# Editing a minibinder against a DUF6630 domain-containing protein

The target is a DUF6630 domain-containing protein from an unclassified Anaerotruncus.

Target sequence: MTEEARLQILEQIAGIITGDDQRAMEEVRLCTREPQVYQQQYCGRYRERGIDLPDAAGNDLQWLGVADILIEHGYAAERDWKDEKEDFIYFLSQLRPFAALGLSIQEDELDEDDGIDAWCEILARQWSAEKVRVADFGIDSDSYVLFLAGEEQLSALQKLAKQIGQWIT

Starting binder: MLTPEERAEYERLRDNLDSLDIAALRRLMELIDRDREFYNRNAPREVRREFRQGEGARQQRLYFAAHRLLRKKERQ

A model of the two together, with the target as the first chain:
Amino acid sequence: MTEEARLQILEQIAGIITGDDQRAMEEVRLCTREPQVYQQQYCGRYRERGIDLPDAAGNDLQWLGVADILIEHGYAAERDWKDEKEDFIYFLSQLRPFAALGLSIQEDELDEDDGIDAWCEILARQWSAEKVRVADFGIDSDSYVLFLAGEEQLSALQKLAKQIGQWIT
Amino acid sequence: MLTPEERAEYERLRDNLDSLDIAALRRLMELIDRDREFYNRNAPREVRREFRQGEGARQQRLYFAAHRLLRKKERQ
């Protein structure tokens, strides 16, 4: 795969998730097309992940950059695997697509003694009519980077991510 | 990474989940936490990915199963 094709796939993924939000996509293009500028300007985002630049650990800095952009622009929420039910609900409900898609959460169906995977399965059932589910932008850590996607969009996103050696679930 | 002794203890607790008392359930959850923390802090990216998609996912389910059992016993 050529570098140009990989960068186009990154931009396509972000475009689908953000609905081509102009402000988010300006940062995405900086991340993909001018990575040194992005990394210098947003070095604090990498530092929050414990990554000192230049990175020696082999992280995919552009993939992590897109994850950070999604979070900063309200399209994803990063949550620890041991998240609390109340916080999971709150941060998910604050995502920009949540209101735009008319979603609601029947909280009493979520078991406070369970975790994100189980809660997401329950929400997929609650939202079956909307054909929306919670998806995970995989960053290979114990944190989830959660976003909302239509089921058809998610299928496309999963195929795109796989082409560049990444995972969306 | 768990020591060989801690790994054996983890496997014994995992394999006997439904018979564990409160202290053993807490110990199982502690061993899972320590194993995951080691991987998160020390493993290369490819190893973390493999862990998250395999044993790490199983540990996560086990952790919540143990937590539910612990909460049930504490209510008694």

All structures and binding changes described here are computational predictions, not experimental observations.

## N40D

Asn40, in the binder's second helix, rests against target Asp142 and hydrogen-bonds to it. N40D is a predicted gain for binding and becomes the baseline, the best design so far, on which the next mutant is built. Asp40 hydrogen-bonds to target Ser141 and the backbone of Asp142. These bonds to the loop apparently outweigh the cost of bringing two negative charges together.

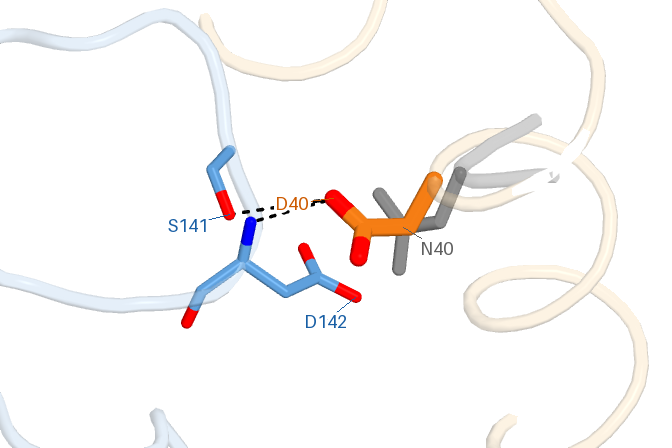
N40D beside target Ser141 and Asp142, with the old side chain gray, the new one orange and target residues blue. These views use one predicted model apiece and draw its polar contacts as dashes; the description keeps to bonds found in a majority of the models.

## Q60D

Gln60, in the binder's third helix, lies against target Trp81 and hydrogen-bonds to Asp117 and Tyr144. Predicted engagement of the target wanes sharply with Q60D, so the baseline stands. The mutant cannot be placed reliably on the target, leaving no contacts to explain the loss.

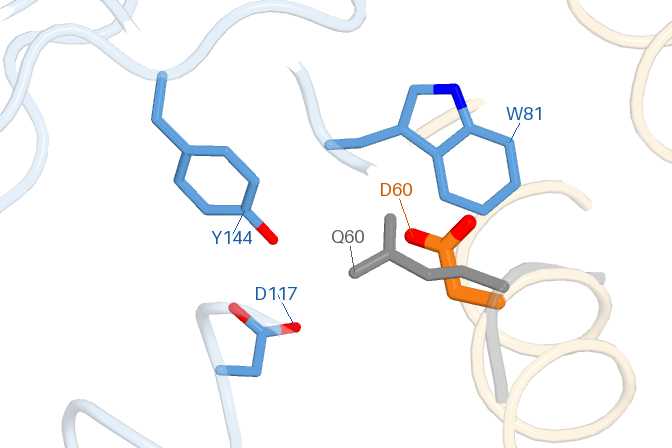
Q60D laid onto the baseline pose, with target Trp81, Asp117 and Tyr144.

## R45D

Binder Arg45, in the third helix, forms a salt bridge with target Asp140 and a hydrogen bond with Gln166. For R45D, the predicted outcome is a large loss of affinity, and arginine stays. The mutant's binding geometry is uncertain, but reversing the charge plausibly turns attraction to Asp140 into repulsion.

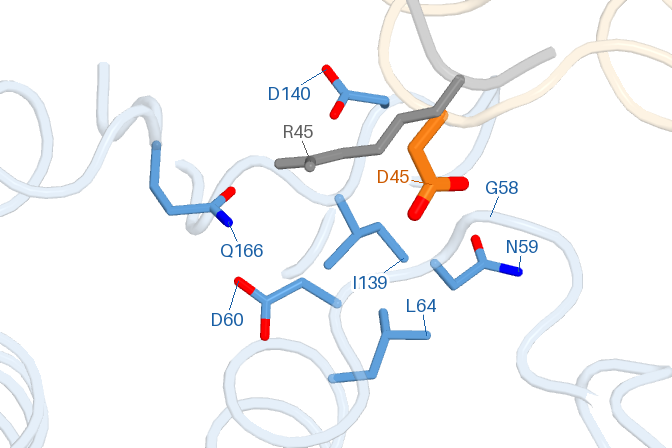
R45D laid onto the baseline pose, with target residues including Asp140 and Gln166.

## R68M

Farther along the third helix, binder Arg68 makes a salt bridge with target Asp114. R68M weakens computed binding relative to the baseline and is dropped. Methionine still touches Asp114, but it is uncharged, which suggests that contact alone cannot replace the ion pair.

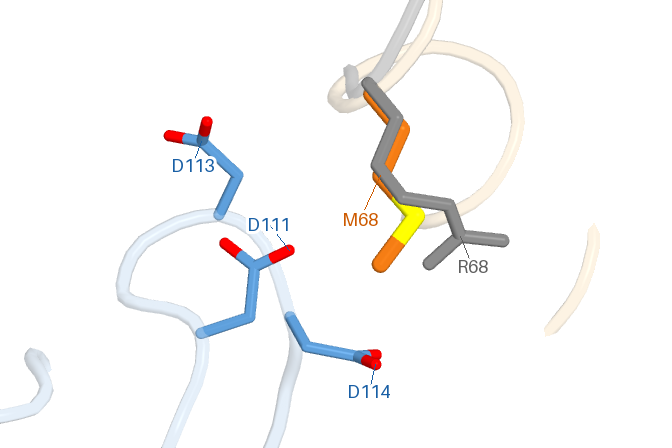
R68M beside target Asp111, Asp113 and Asp114.

## R52D

Binder Arg52, also in the third helix, lies against target Asp140 and Ser141 and hydrogen-bonds to the serine's backbone. The prediction for R52D is far worse binding, and the edit is discarded. No dependable pose emerges. A short, acidic side chain probably loses the backbone bond and is repelled by this acidic loop.

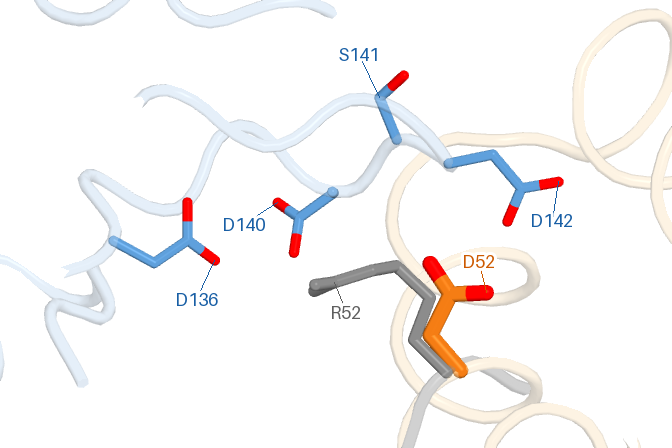
R52D laid onto the baseline pose, with target Asp136, Asp140, Ser141 and Asp142.

## R71I

Near the binder's C-terminus, Arg71 forms salt bridges with target Glu112 and Asp113. R71I amounts to a loss for modelled binding and is not kept. Isoleucine stays in contact with Asp113 but makes neither bridge, the likely cause of the decline.

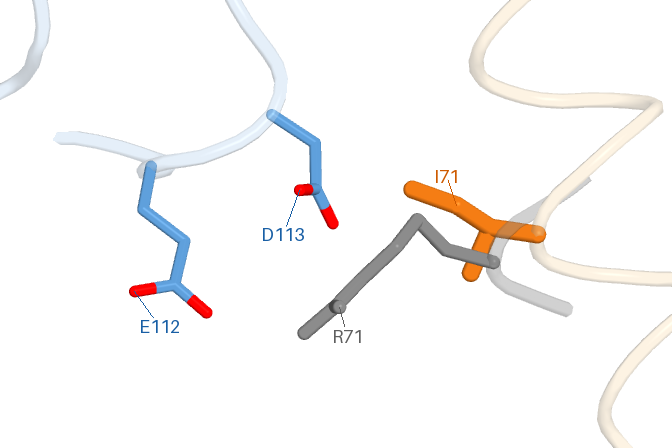
R71I beside target Glu112 and Asp113.

## E37M

Glu37, in the binder's second helix, only grazes target Asp142. Predicted engagement persists essentially unchanged with E37M, and the baseline remains. Methionine is just as peripheral, which may be why the lost charge matters little. Elsewhere, binder Arg49 gains contact with target Trp167, without evident benefit.

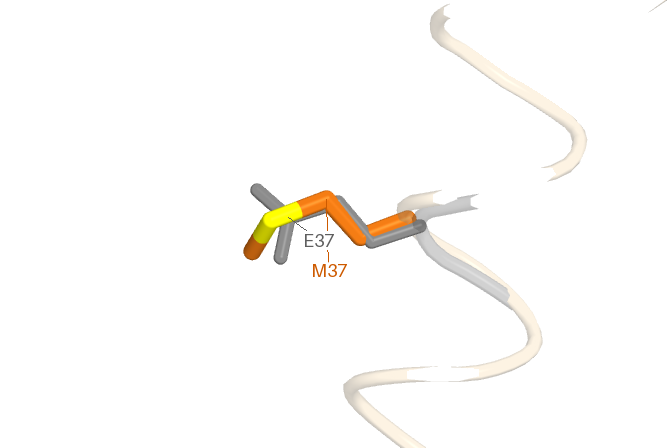
E37M, with no target residue close enough to be drawn.

## R49V

Binder Arg49, in the third helix, lies against target Asp140, forms a salt bridge with it and hydrogen-bonds to the backbone of Gly165. The expected outcome of R49V is a large loss of affinity, so arginine is retained. Valine touches Asp140 but makes neither polar interaction. Binder Arg48 also loses its packing against Asp140, and binder Gln60 its bond to target Asp117, so the damage may extend beyond the edited site.

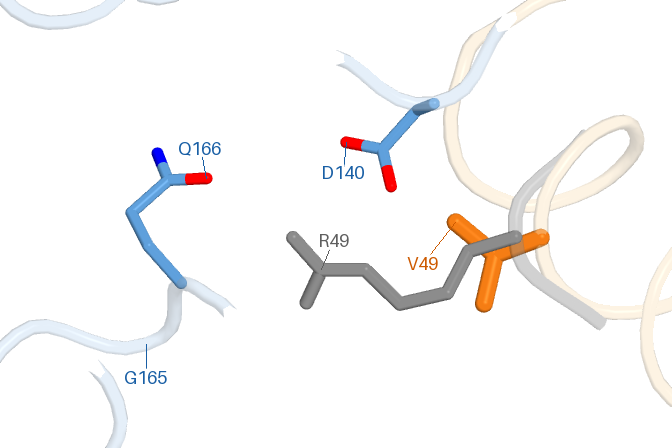
R49V beside target Asp140, Gly165 and Gln166.

## H67K

His67, in the binder's third helix, sits against target Asp113. H67K improves computed binding, making N40D/H67K the new baseline. Lysine also rests on Asp113, without a salt bridge, and binder Arg49 gains contact with target Trp167. That contact brought no benefit in E37M, so the contacts leave the gain unexplained. Lysine's full positive charge may suit this acidic loop better than mostly neutral histidine does.

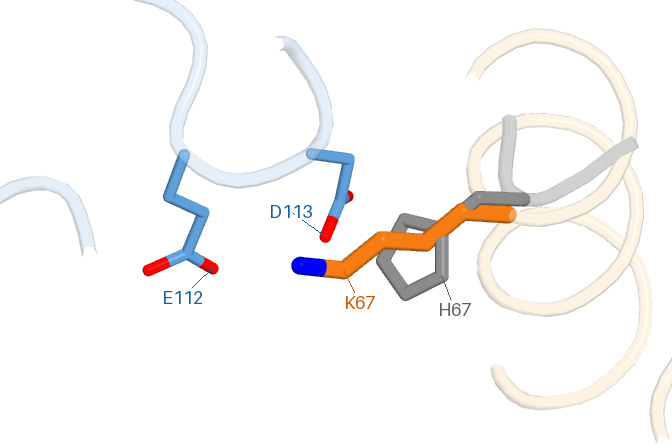
H67K beside target Glu112 and Asp113.

## Y63N

Binder Tyr63, in the third helix, lies across target Trp81 and Lys82. Y63N is predicted to bind worse and is set aside. Asparagine reaches only Trp81. Binder Gln60 loses its bond to target Asp117, while binder Arg68 gains a salt bridge with target Asp111. The small amide probably cannot replace the broad packing surface of an aromatic ring.

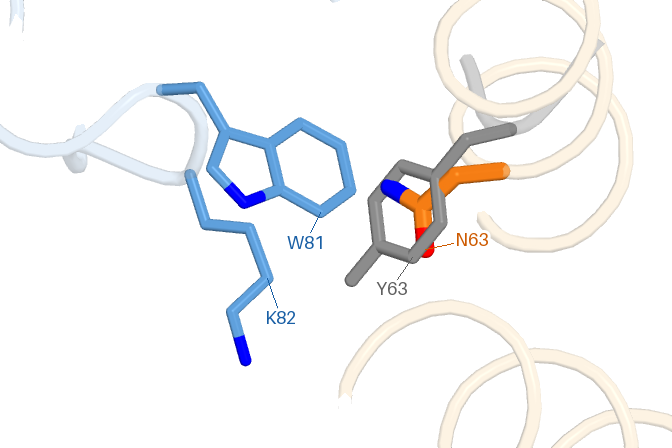
Y63N beside target Trp81 and Lys82.

## Q60D on N40D/H67K

In this baseline, binder Gln60 still touches target Trp81 and hydrogen-bonds to Asp117 and Tyr144. This time Q60D is roughly neutral for predicted binding, and it is not adopted. Asp60 gives up those interactions and sits near the like charge of target Asp117, so the contacts do not explain the tolerance. Only H67K separates this mutant from the earlier Q60D, suggesting that the edit's cost depends on the rest of the binder.

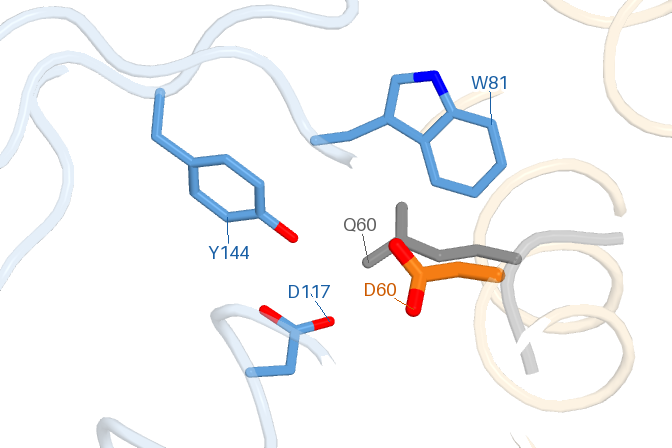
Q60D beside target Trp81, Asp117 and Tyr144.

## E50A

Glu50, in the binder's third helix, has no lasting contact with the target. Modelled engagement holds about steady with E50A, and the baseline is unchanged. Alanine makes no stable contact either, consistent with a position outside the interface.

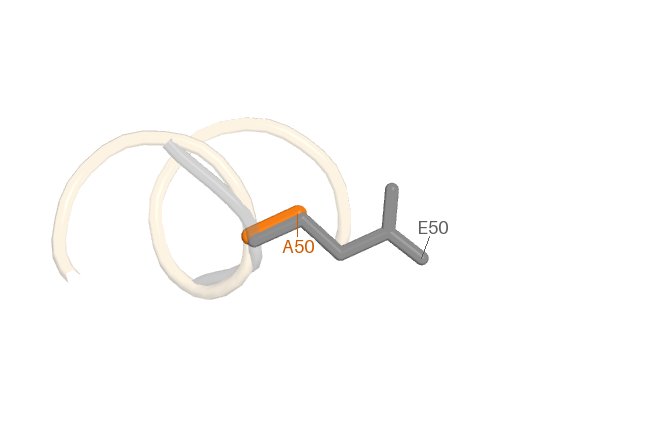
E50A, with no target residue near enough to be shown.

## K67I

Binder Lys67 rests against target Asp113. For K67I, the predicted outcome is a loss of affinity, and lysine stays. Isoleucine still touches Asp113, but packing is lost between binder Asp33 and target Lys82, binder Asp40 and target Ser141, and binder Arg68 and target Asp113. The result fits a preference for positive charge here, although the looser packing may contribute.

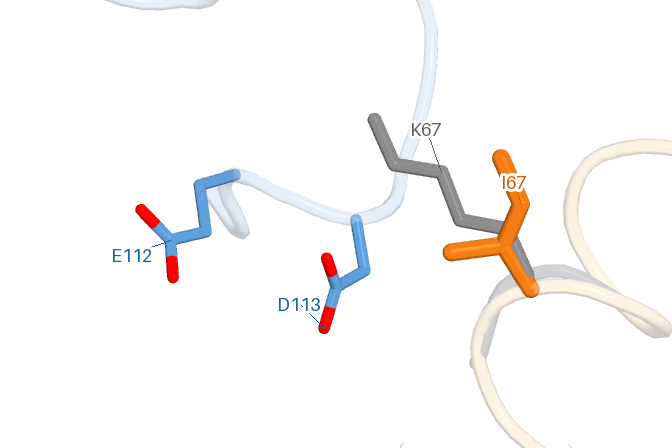
K67I beside target Glu112 and Asp113.

## D33N

Asp33, in the binder's second helix, meets target Lys82 in a salt bridge. D33N leaves computed binding about level with the baseline and is not carried forward. Asparagine keeps the contact and hydrogen-bonds to Lys82, while binder Arg75 gains a salt bridge with target Asp113. Either a neutral partner suffices for Lys82, or the new bridge may offset the lost one.

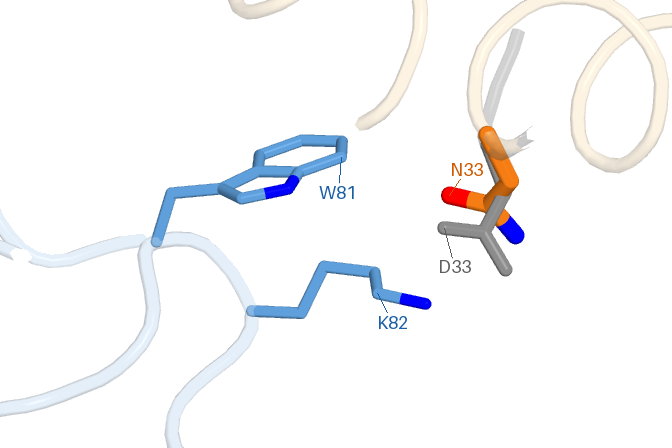
D33N beside target Trp81 and Lys82.

## D40Q

Binder Asp40 touches target Ser141 and Asp142, hydrogen-bonding to the former and to the backbone of the latter. The prediction for D40Q is no appreciable difference, so aspartate remains. Glutamine preserves both bonds without the like-charge pairing. Binder Arg45 gains contact with target Asp60 and a bond to the Gly138 backbone, while binder Arg49 loses its bond to target Gly165. Hydrogen bonding thus appears to matter more than charge at position 40.

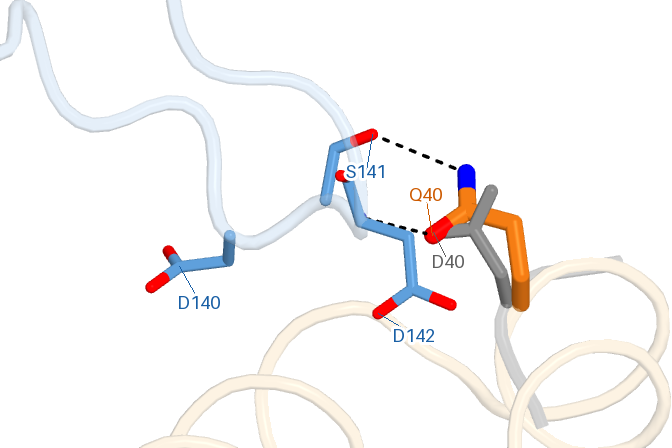
D40Q beside target Asp140, Ser141 and Asp142.

## N40D/H67K and what the predictions favor

The best design overall is N40D/H67K, which has a confidently modelled interface and is predicted to bind far better than the starting binder.

Final sequence: MLTPEERAEYERLRDNLDSLDIAALRRLMELIDRDREFYDRNAPREVRREFRQGEGARQQRLYFAAKRLLRKKERQ

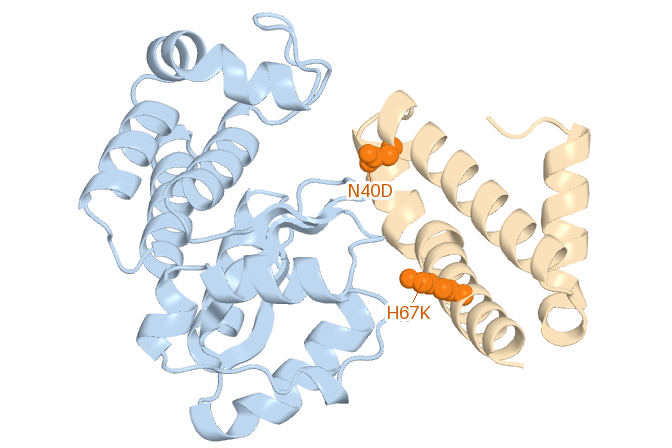
The final complex, with the target pale blue, the binder pale orange and the N40D/H67K side chains as orange spheres.

The predictions favor a positively charged third helix facing two acidic target loops. Binder Arg45, Arg49 and Arg52 engage the loop around Asp140, and each replacement tried brings a large predicted loss. Binder Lys67, Arg68 and Arg71 face the stretch from Asp111 to Asp114, where long, basic side chains fare better than hydrophobic ones.

Between these groups, the predictions favor tyrosine over a small amide at binder position 63, against target Trp81 and Lys82. Binder Arg36 and Phe64 also touch Trp81, but remain untested. Position 40 suits aspartate or glutamine, both able to bond to target Ser141 and the Asp142 backbone. Glutamine is the safer choice at binder position 60, while positions 33, 37 and 50 tolerate the edits tried. The changes to avoid are acidic residues at binder positions 45 and 52, and hydrophobic replacements at 49, 67, 68 and 71, which keep contact with the target but give up the complementary charge.